# Designing a nanobody against a helix-turn-helix protein

How does a binder hold a surface that mixes oily side chains, small hydroxyl groups and exposed backbone? Covering hydrocarbon releases water, but burying a polar group is costly unless it finds a hydrogen-bond partner. That is the problem posed by this site on a DNA-binding helix-turn-helix protein from Phascolarctobacterium, possibly one domain of a longer chain.

Target sequence: MLLQIRKQRLLKGLTQEELSRRSKISKSIIIGLENGKITVTTTKTLVRIAEALECSISKFFYNQSLIY

Starting nanobody: QVQLVESGGGVVQPGRSLRLSCAASGSTSNILNIGWYRQAPGKQRELVASILSLYGEINYADSVKGRFTISRDNSKNTMYLQMNSLKPEDTAVYYCYAFLADVSGDTIRLLGNYWGQGTQVTVSS

Computed backbone of the complex, before any changes:
């Protein structure tokens, strides 16, 4: 099951490249977290992404029926 | 993997209170995020309240802030939702939800998420 990073990114109107630039997390890591291919990550990575999206990290752990 | 069982739903009059319980069993030490969602007829499932164990963060939907309180008793592997000042718009099936991960130091291994069967709450005069 996927982290809800894509949902939060789209709510802010950001591309994956823009999120990568703001969070200083590589685009390939963002893509892999969004599509579920990366299942091992770090708290630092998730905090940086959440800060760049100006949202709570907990938003990534919600299940949304309309995502994809 | 975990099993989640909700209880405490029912039919109540507006202004009254209910307390929902979610009993968790299985790999409960891996629960990273646990919470309540609800789904009213004809609407999408929406977050009501959650607890993120990683940072102790509690989140509430704006529509329930000040009325609902989420809490957790780890000794019983049970999460609660205290629902006060209930309104007809709170009528929904309430689902327990858990996101599992194995956290070792700074490393997070994502294990998946699980849902309970739901418990009906009806607020009606």
């Amino acid at each position: 099951m996927l982290l809800q990073i894509r949902k939060q990114r789209l709510l802010k109107g950001l591309t994956q490249e823009e999120l990568s630039r703001r969070s200083k997390i590589s685009k390939s890591i963002i893509i892999g977290l969004e599509n579920g291919k990366i299942t091992v990550t770090t708290t630092k990575t998730l905090v940086r992404i959440a800060e760049a999206l100006e949202c709570s990290i907990s938003k990534f752990f919600y299940n949304q029926s309309l995502i994809y | 993997q975990v099993q989640l069982v909700e209880s405490g739903g029912g039919v109540v009059q507006p202004g009254r209170s209910l307390r929902l319980s979610c009993a968790a069993s299985g790999s409960t030490s891996n629960i990273l995020n646990i919470g309540w969602y609800r789904q009213a007829p004809g609407k999408q499932r929406e977050l009501v309240a959650s607890i993120l164990s990683l940072y102790g963060e509690i989140n509430y939907a704006d529509s329930v802030k000040g009325r609902f309180t989420i809490s957790r008793d780890n000794s019983k592997n049970t999460m609660y939702l205290q629902m006060n000042s209930l309104k007809p718009e709170d009528t929904a099936v309430y689902y327990c939800y858990a996101f599992l991960a194995d956290v070792s130091g700074d490393t997070i291994r994502l294990l998946g998420n699980y849902w309970g069967q739901g418990t009906q709450v009806t607020v009606s005069s």

Nothing here is measured: every structure and outcome is a computed prediction. Numbering runs sequentially along each chain, without an antibody scheme. Each trial makes a swap in the template, the best nanobody so far.

## D to S at position 106

Problem: What happens when this acidic CDR3 residue becomes a small, neutral one?

Solution: The rank is essentially unchanged. S106 keeps the backbone-to-backbone hydrogen bond with target T43 but gives up the aspartate's other contacts there, while binder F99 and L110 reach target L2. The acid appears dispensable. The template keeps D106.

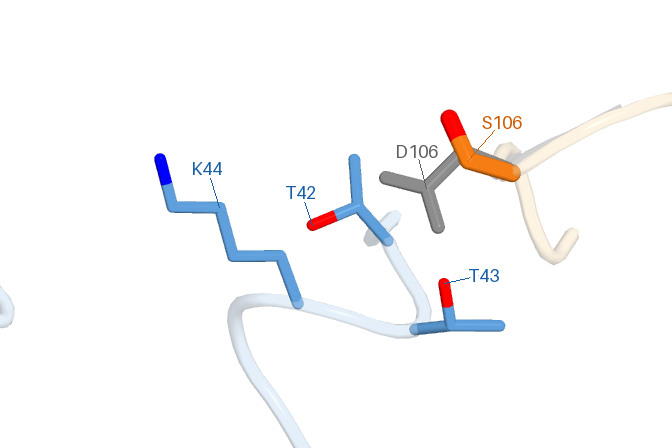
D to S at position 106 beside target T42, T43 and K44, with the old side chain gray, the new one orange and target residues blue. Dashes in these pictures mark polar contacts in a single prediction; the text goes by what most predictions agree on, which may be fewer bonds.

## I to V at position 108

Problem: Does removing one carbon from this CDR3 side chain matter?

Solution: The score hardly moves. Valine retains the backbone bond to target T41 and still rests against T41 and T43, though it leaves T42 and binder D106 no longer nestles against T43. A smaller hydrocarbon seems adequate, but I108 stays.

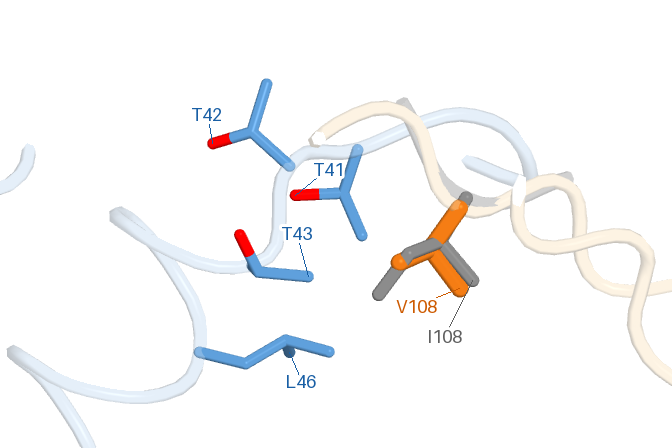
I to V at position 108, with target T41, T42, T43 and L46.

## L to F at position 52

Problem: How does an aromatic ring fare in place of this CDR2 leucine?

Solution: It brings a predicted gain. Leucine lies against target S58 and F61, and phenylalanine extends that coverage to I57. The broader ring probably buries more of this largely nonpolar helix face. F52 enters the template.

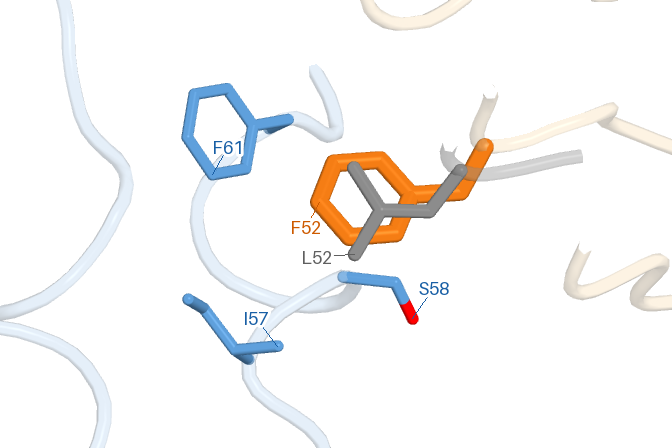
L to F at position 52, with target I57, S58 and F61.

## D to F at position 106

Problem: What does the same ring do in place of the CDR3 aspartate?

Solution: The design ranks lower. In this template, D106 hydrogen-bonds to target T43 and the backbone of K44, whereas F106 keeps only the backbone pairing with T43. Serine manages with that pairing alone, so the likelier culprit is a bulky, oily ring in a polar spot. D106 remains.

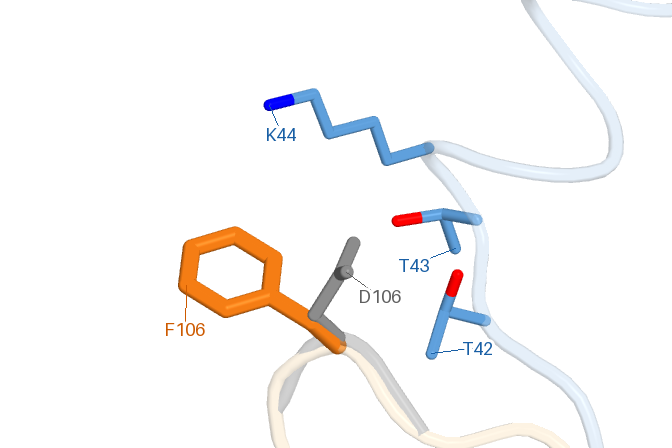
D to F at position 106, with target T42, T43 and K44.

## N to L at position 33

Problem: What follows when a CDR1 amide becomes a similarly sized hydrocarbon?

Solution: The modelled interaction gets stronger. N33 touches target F61 and hydrogen-bonds to its backbone. Leucine forfeits the bond but contacts target S58, F61 and Y62, while binder N59 leaves Y62. Covering the aromatic pair is apparently worth more than the bond. L33 is carried forward.

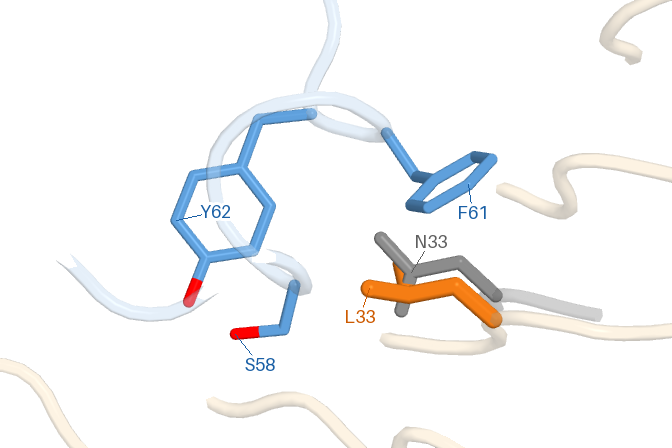
N to L at position 33, with target S58, F61 and Y62.

## S to T at position 104

Problem: Does an extra methyl group register here in CDR3?

Solution: The two designs rank about level. Neither residue makes lasting contact with the target, so the methyl presumably has nothing to cover. S104 stays.

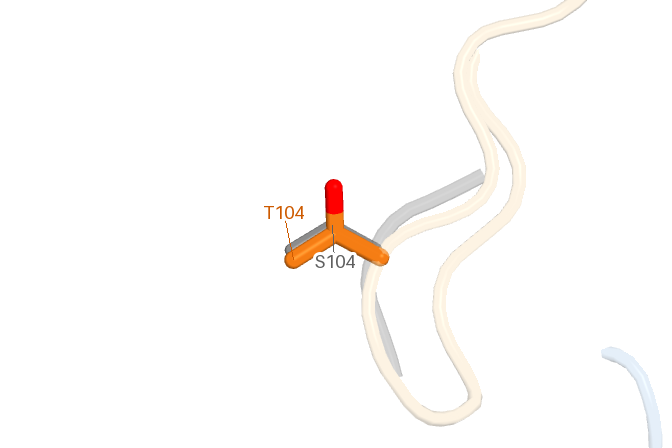
S to T at position 104, with no target residue near enough to draw.

## R to E at position 109

Problem: What does reversing this CDR3 charge do?

Solution: There is no clear predicted change. Both residues lean on target V40, suggesting that their hydrocarbon stems matter more than their charged tips. Binder F99 picks up target L2, and binder L110 lets go of M1. The template retains R109.

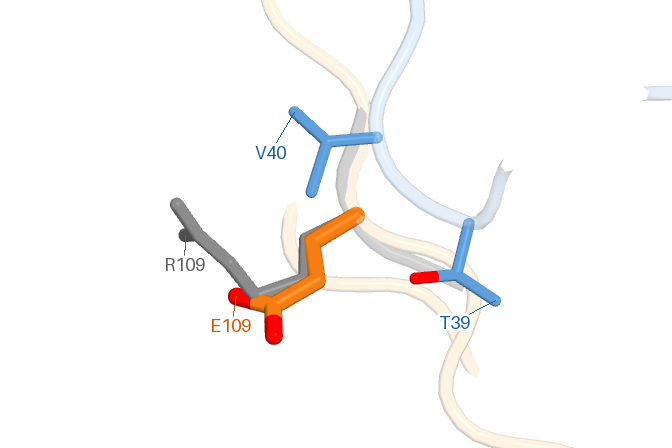
R to E at position 109, with target T39 and V40.

## Y to L at position 55

Problem: How does leucine compare with this CDR2 tyrosine?

Solution: They are comparable by the score. Tyrosine sits against target I57, which leucine only grazes, so this contact seems to contribute little. Y55 is kept.

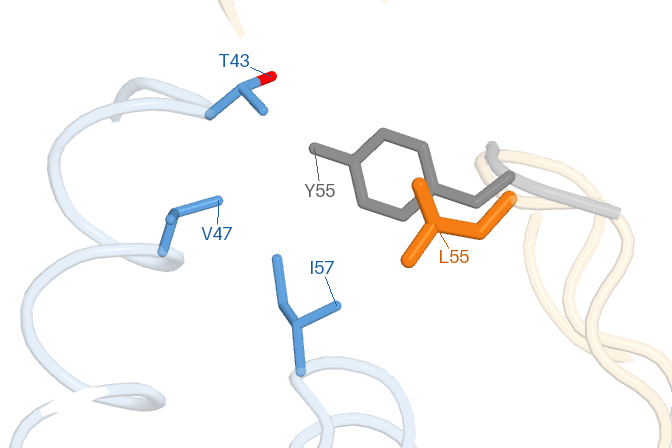
Y to L at position 55, with target T43, V47 and I57.

## L to D at position 111

Problem: What happens when an acid replaces this CDR3 leucine?

Solution: The ranking holds steady. Leucine brushes target M1, and aspartate brushes L2. Binder F99 and L110 also shift from M1 to L2, and binder L33 leaves target S58. Position 111 is probably exposed enough to accept a charge. L111 stays.

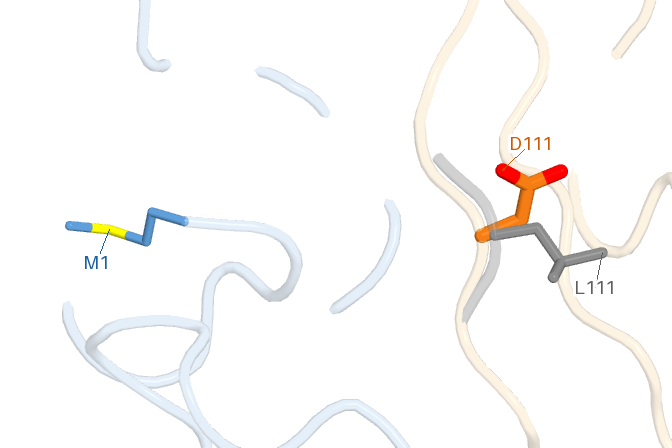
L to D at position 111, with target M1.

## I to T at position 108

Problem: Threonine is shaped like valine but carries a hydroxyl, so how does it fare at this CDR3 position?

Solution: The swap is predicted to weaken binding. T108 keeps its contacts with target T41, but loses T42 and trades snug contact with T43 for a hydrogen bond. Binder D106 also loosens from target T43 and K44. Since valine is tolerated, polarity is a likelier cause than size. I108 remains.

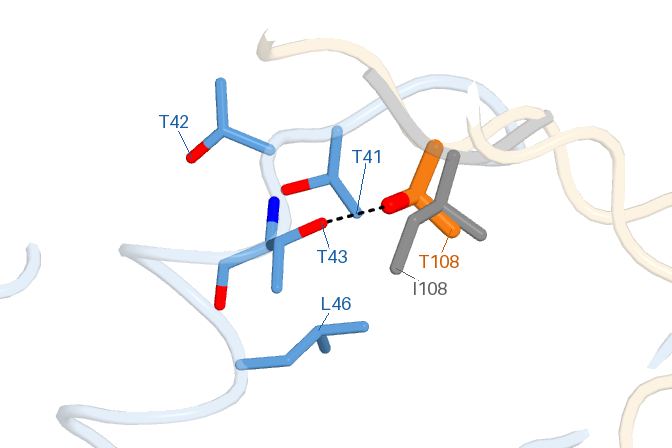
I to T at position 108, with target T41, T42, T43 and L46.

## F to P at position 99

Problem: What does proline do in place of this CDR3 ring?

Solution: The result is a large predicted loss. F99 spans target M1, L3 and F61, and proline misses L3. Binder Y97 also loses its hydrogen bond to the F61 backbone. New contacts from binder Y37, S50 and N113 do not compensate. Proline probably leaves a nonpolar gap and may distort the backbone. F99 stays.

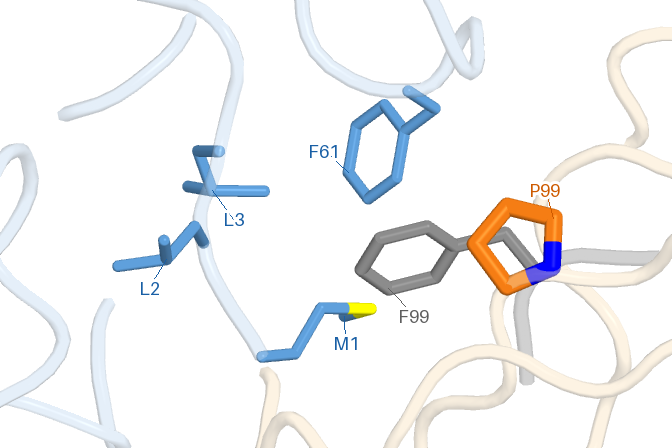
F to P at position 99, with target M1, L2, L3 and F61.

## L to F at position 33

Problem: What comes of enlarging this CDR1 leucine to a ring?

Solution: The design is neither superior nor inferior by the score. F33 still meets target F61 and Y62 but leaves S58, and binder Y97 loses its bond to the F61 backbone. Either hydrophobic residue seems able to cover the aromatic pair. The template keeps L33.

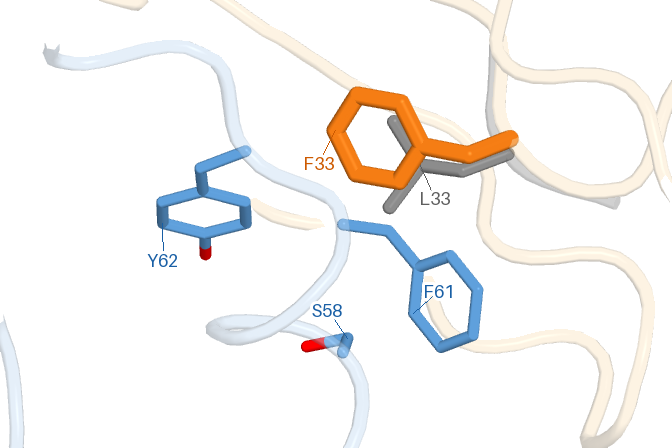
L to F at position 33, with target S58, F61 and Y62.

## S to L at position 50

Problem: What if this small, polar CDR2 residue becomes larger and nonpolar?

Solution: The design ranks higher. Serine scarcely reaches target Y62, while leucine settles against it. The target's tail also engages differently: binder Y37 meets L66, binder Q44 meets I67, and binder R45 pairs backbones with L66. Meanwhile, binder Y97 and W115 leave target N63, and binder L33 leaves S58. Both the covered ring and the tail contacts may contribute. L50 joins the template.

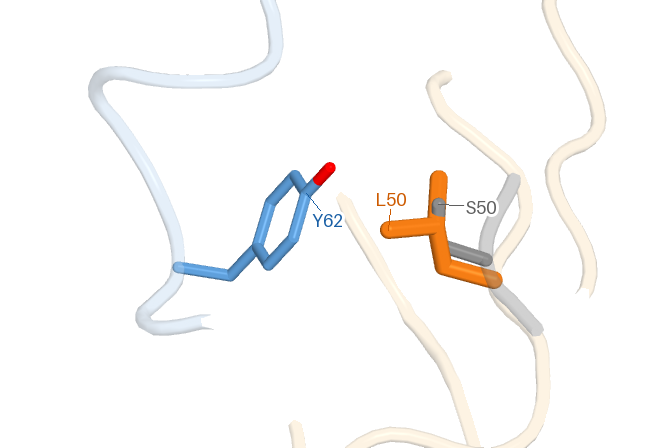
S to L at position 50, with target Y62.

## I to T at position 108, with L50 present

Problem: Does this CDR3 swap behave differently in the updated template?

Solution: It is again inferior by the score. T108 keeps the backbone bond to target T41, hydrogen-bonds to T43 and touches L46, but loses isoleucine's close fit along T41, T42 and T43. Binder D106 again sheds contacts with T43 and K44. The repeat supports a preference for hydrocarbon, and I108 stays.

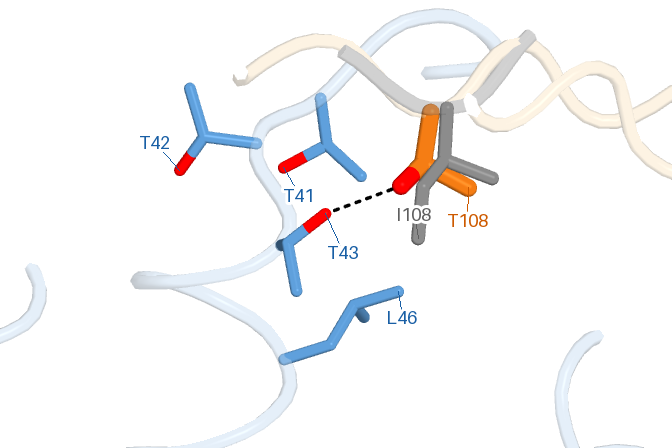
I to T at position 108 in the updated template, with target T41, T42, T43 and L46.

## L to Y at position 110

Problem: How does tyrosine compare with this CDR3 leucine?

Solution: The modelled interaction gets weaker. Y110 keeps target M1 and the backbone bond to T39, but loses leucine's side-chain fit against L3 and T39. Binder I108 slips from target T41 and T42, and binder Y97 loses its bond to F61. The ring may be too large for the space. L110 is retained.

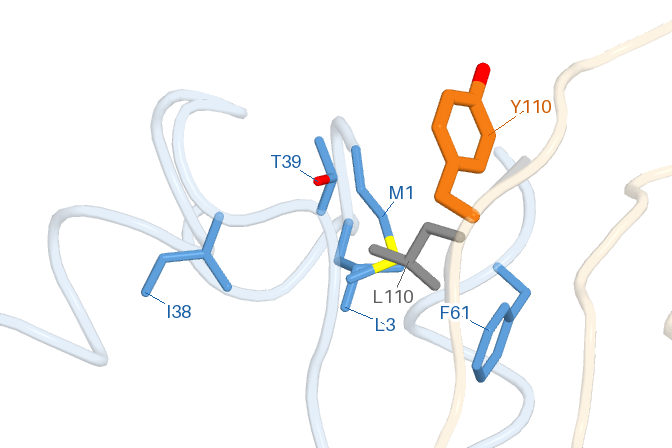
L to Y at position 110, with target M1, L3, I38, T39 and F61.

## D to P at position 106

Problem: What does proline do in place of the CDR3 aspartate?

Solution: The rank is effectively the same. P106 keeps a backbone bond with target T43, presumably through its carbonyl, and drops the other contacts with T43 and K44. Like serine, it suggests that compactness matters more than charge here. D106 stays.

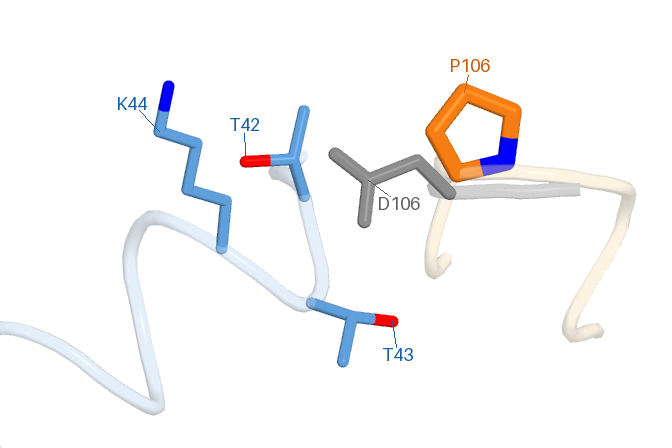
D to P at position 106, with target T42, T43 and K44.

## What this target wants

The best design combines N to L at position 33, S to L at position 50 and L to F at position 52. It ranks far higher than the start, and its interface is predicted with confidence.

Final nanobody: QVQLVESGGGVVQPGRSLRLSCAASGSTSNILLIGWYRQAPGKQRELVALIFSLYGEINYADSVKGRFTISRDNSKNTMYLQMNSLKPEDTAVYYCYAFLADVSGDTIRLLGNYWGQGTQVTVSS

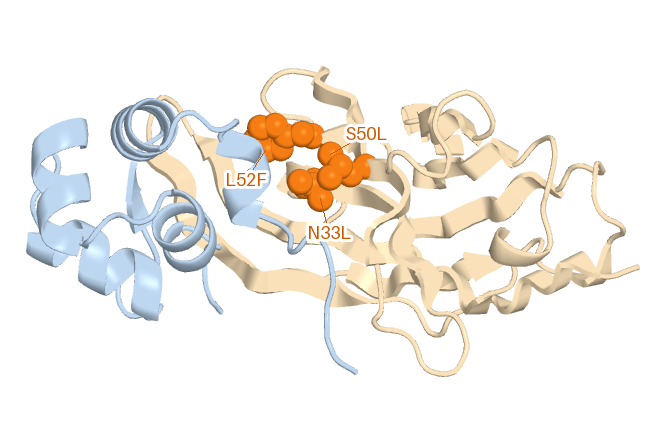
The final complex, with the target pale blue, the binder pale orange and the side chains that differ from the start as orange spheres.

The predictions favor hydrophobic cover over target I57, F61 and Y62, supplied by binder L33 (or F33), L50 and F52. They also favor binder F99 and L110 against target M1 and L3.

Along target T39 to T43, they favor backbone pairing with CDR3, with isoleucine or valine at binder position 108 and a compact residue at 106. Binder framework residues Y37, Q44, R45, L47 and W115 hold the target's tail in the model, though no trial tests them. Binder positions 55, 104, 109 and 111 tolerate the swaps tried.

The predictions argue against phenylalanine at binder position 106, threonine at 108, tyrosine at 110 and, most strongly, proline at 99.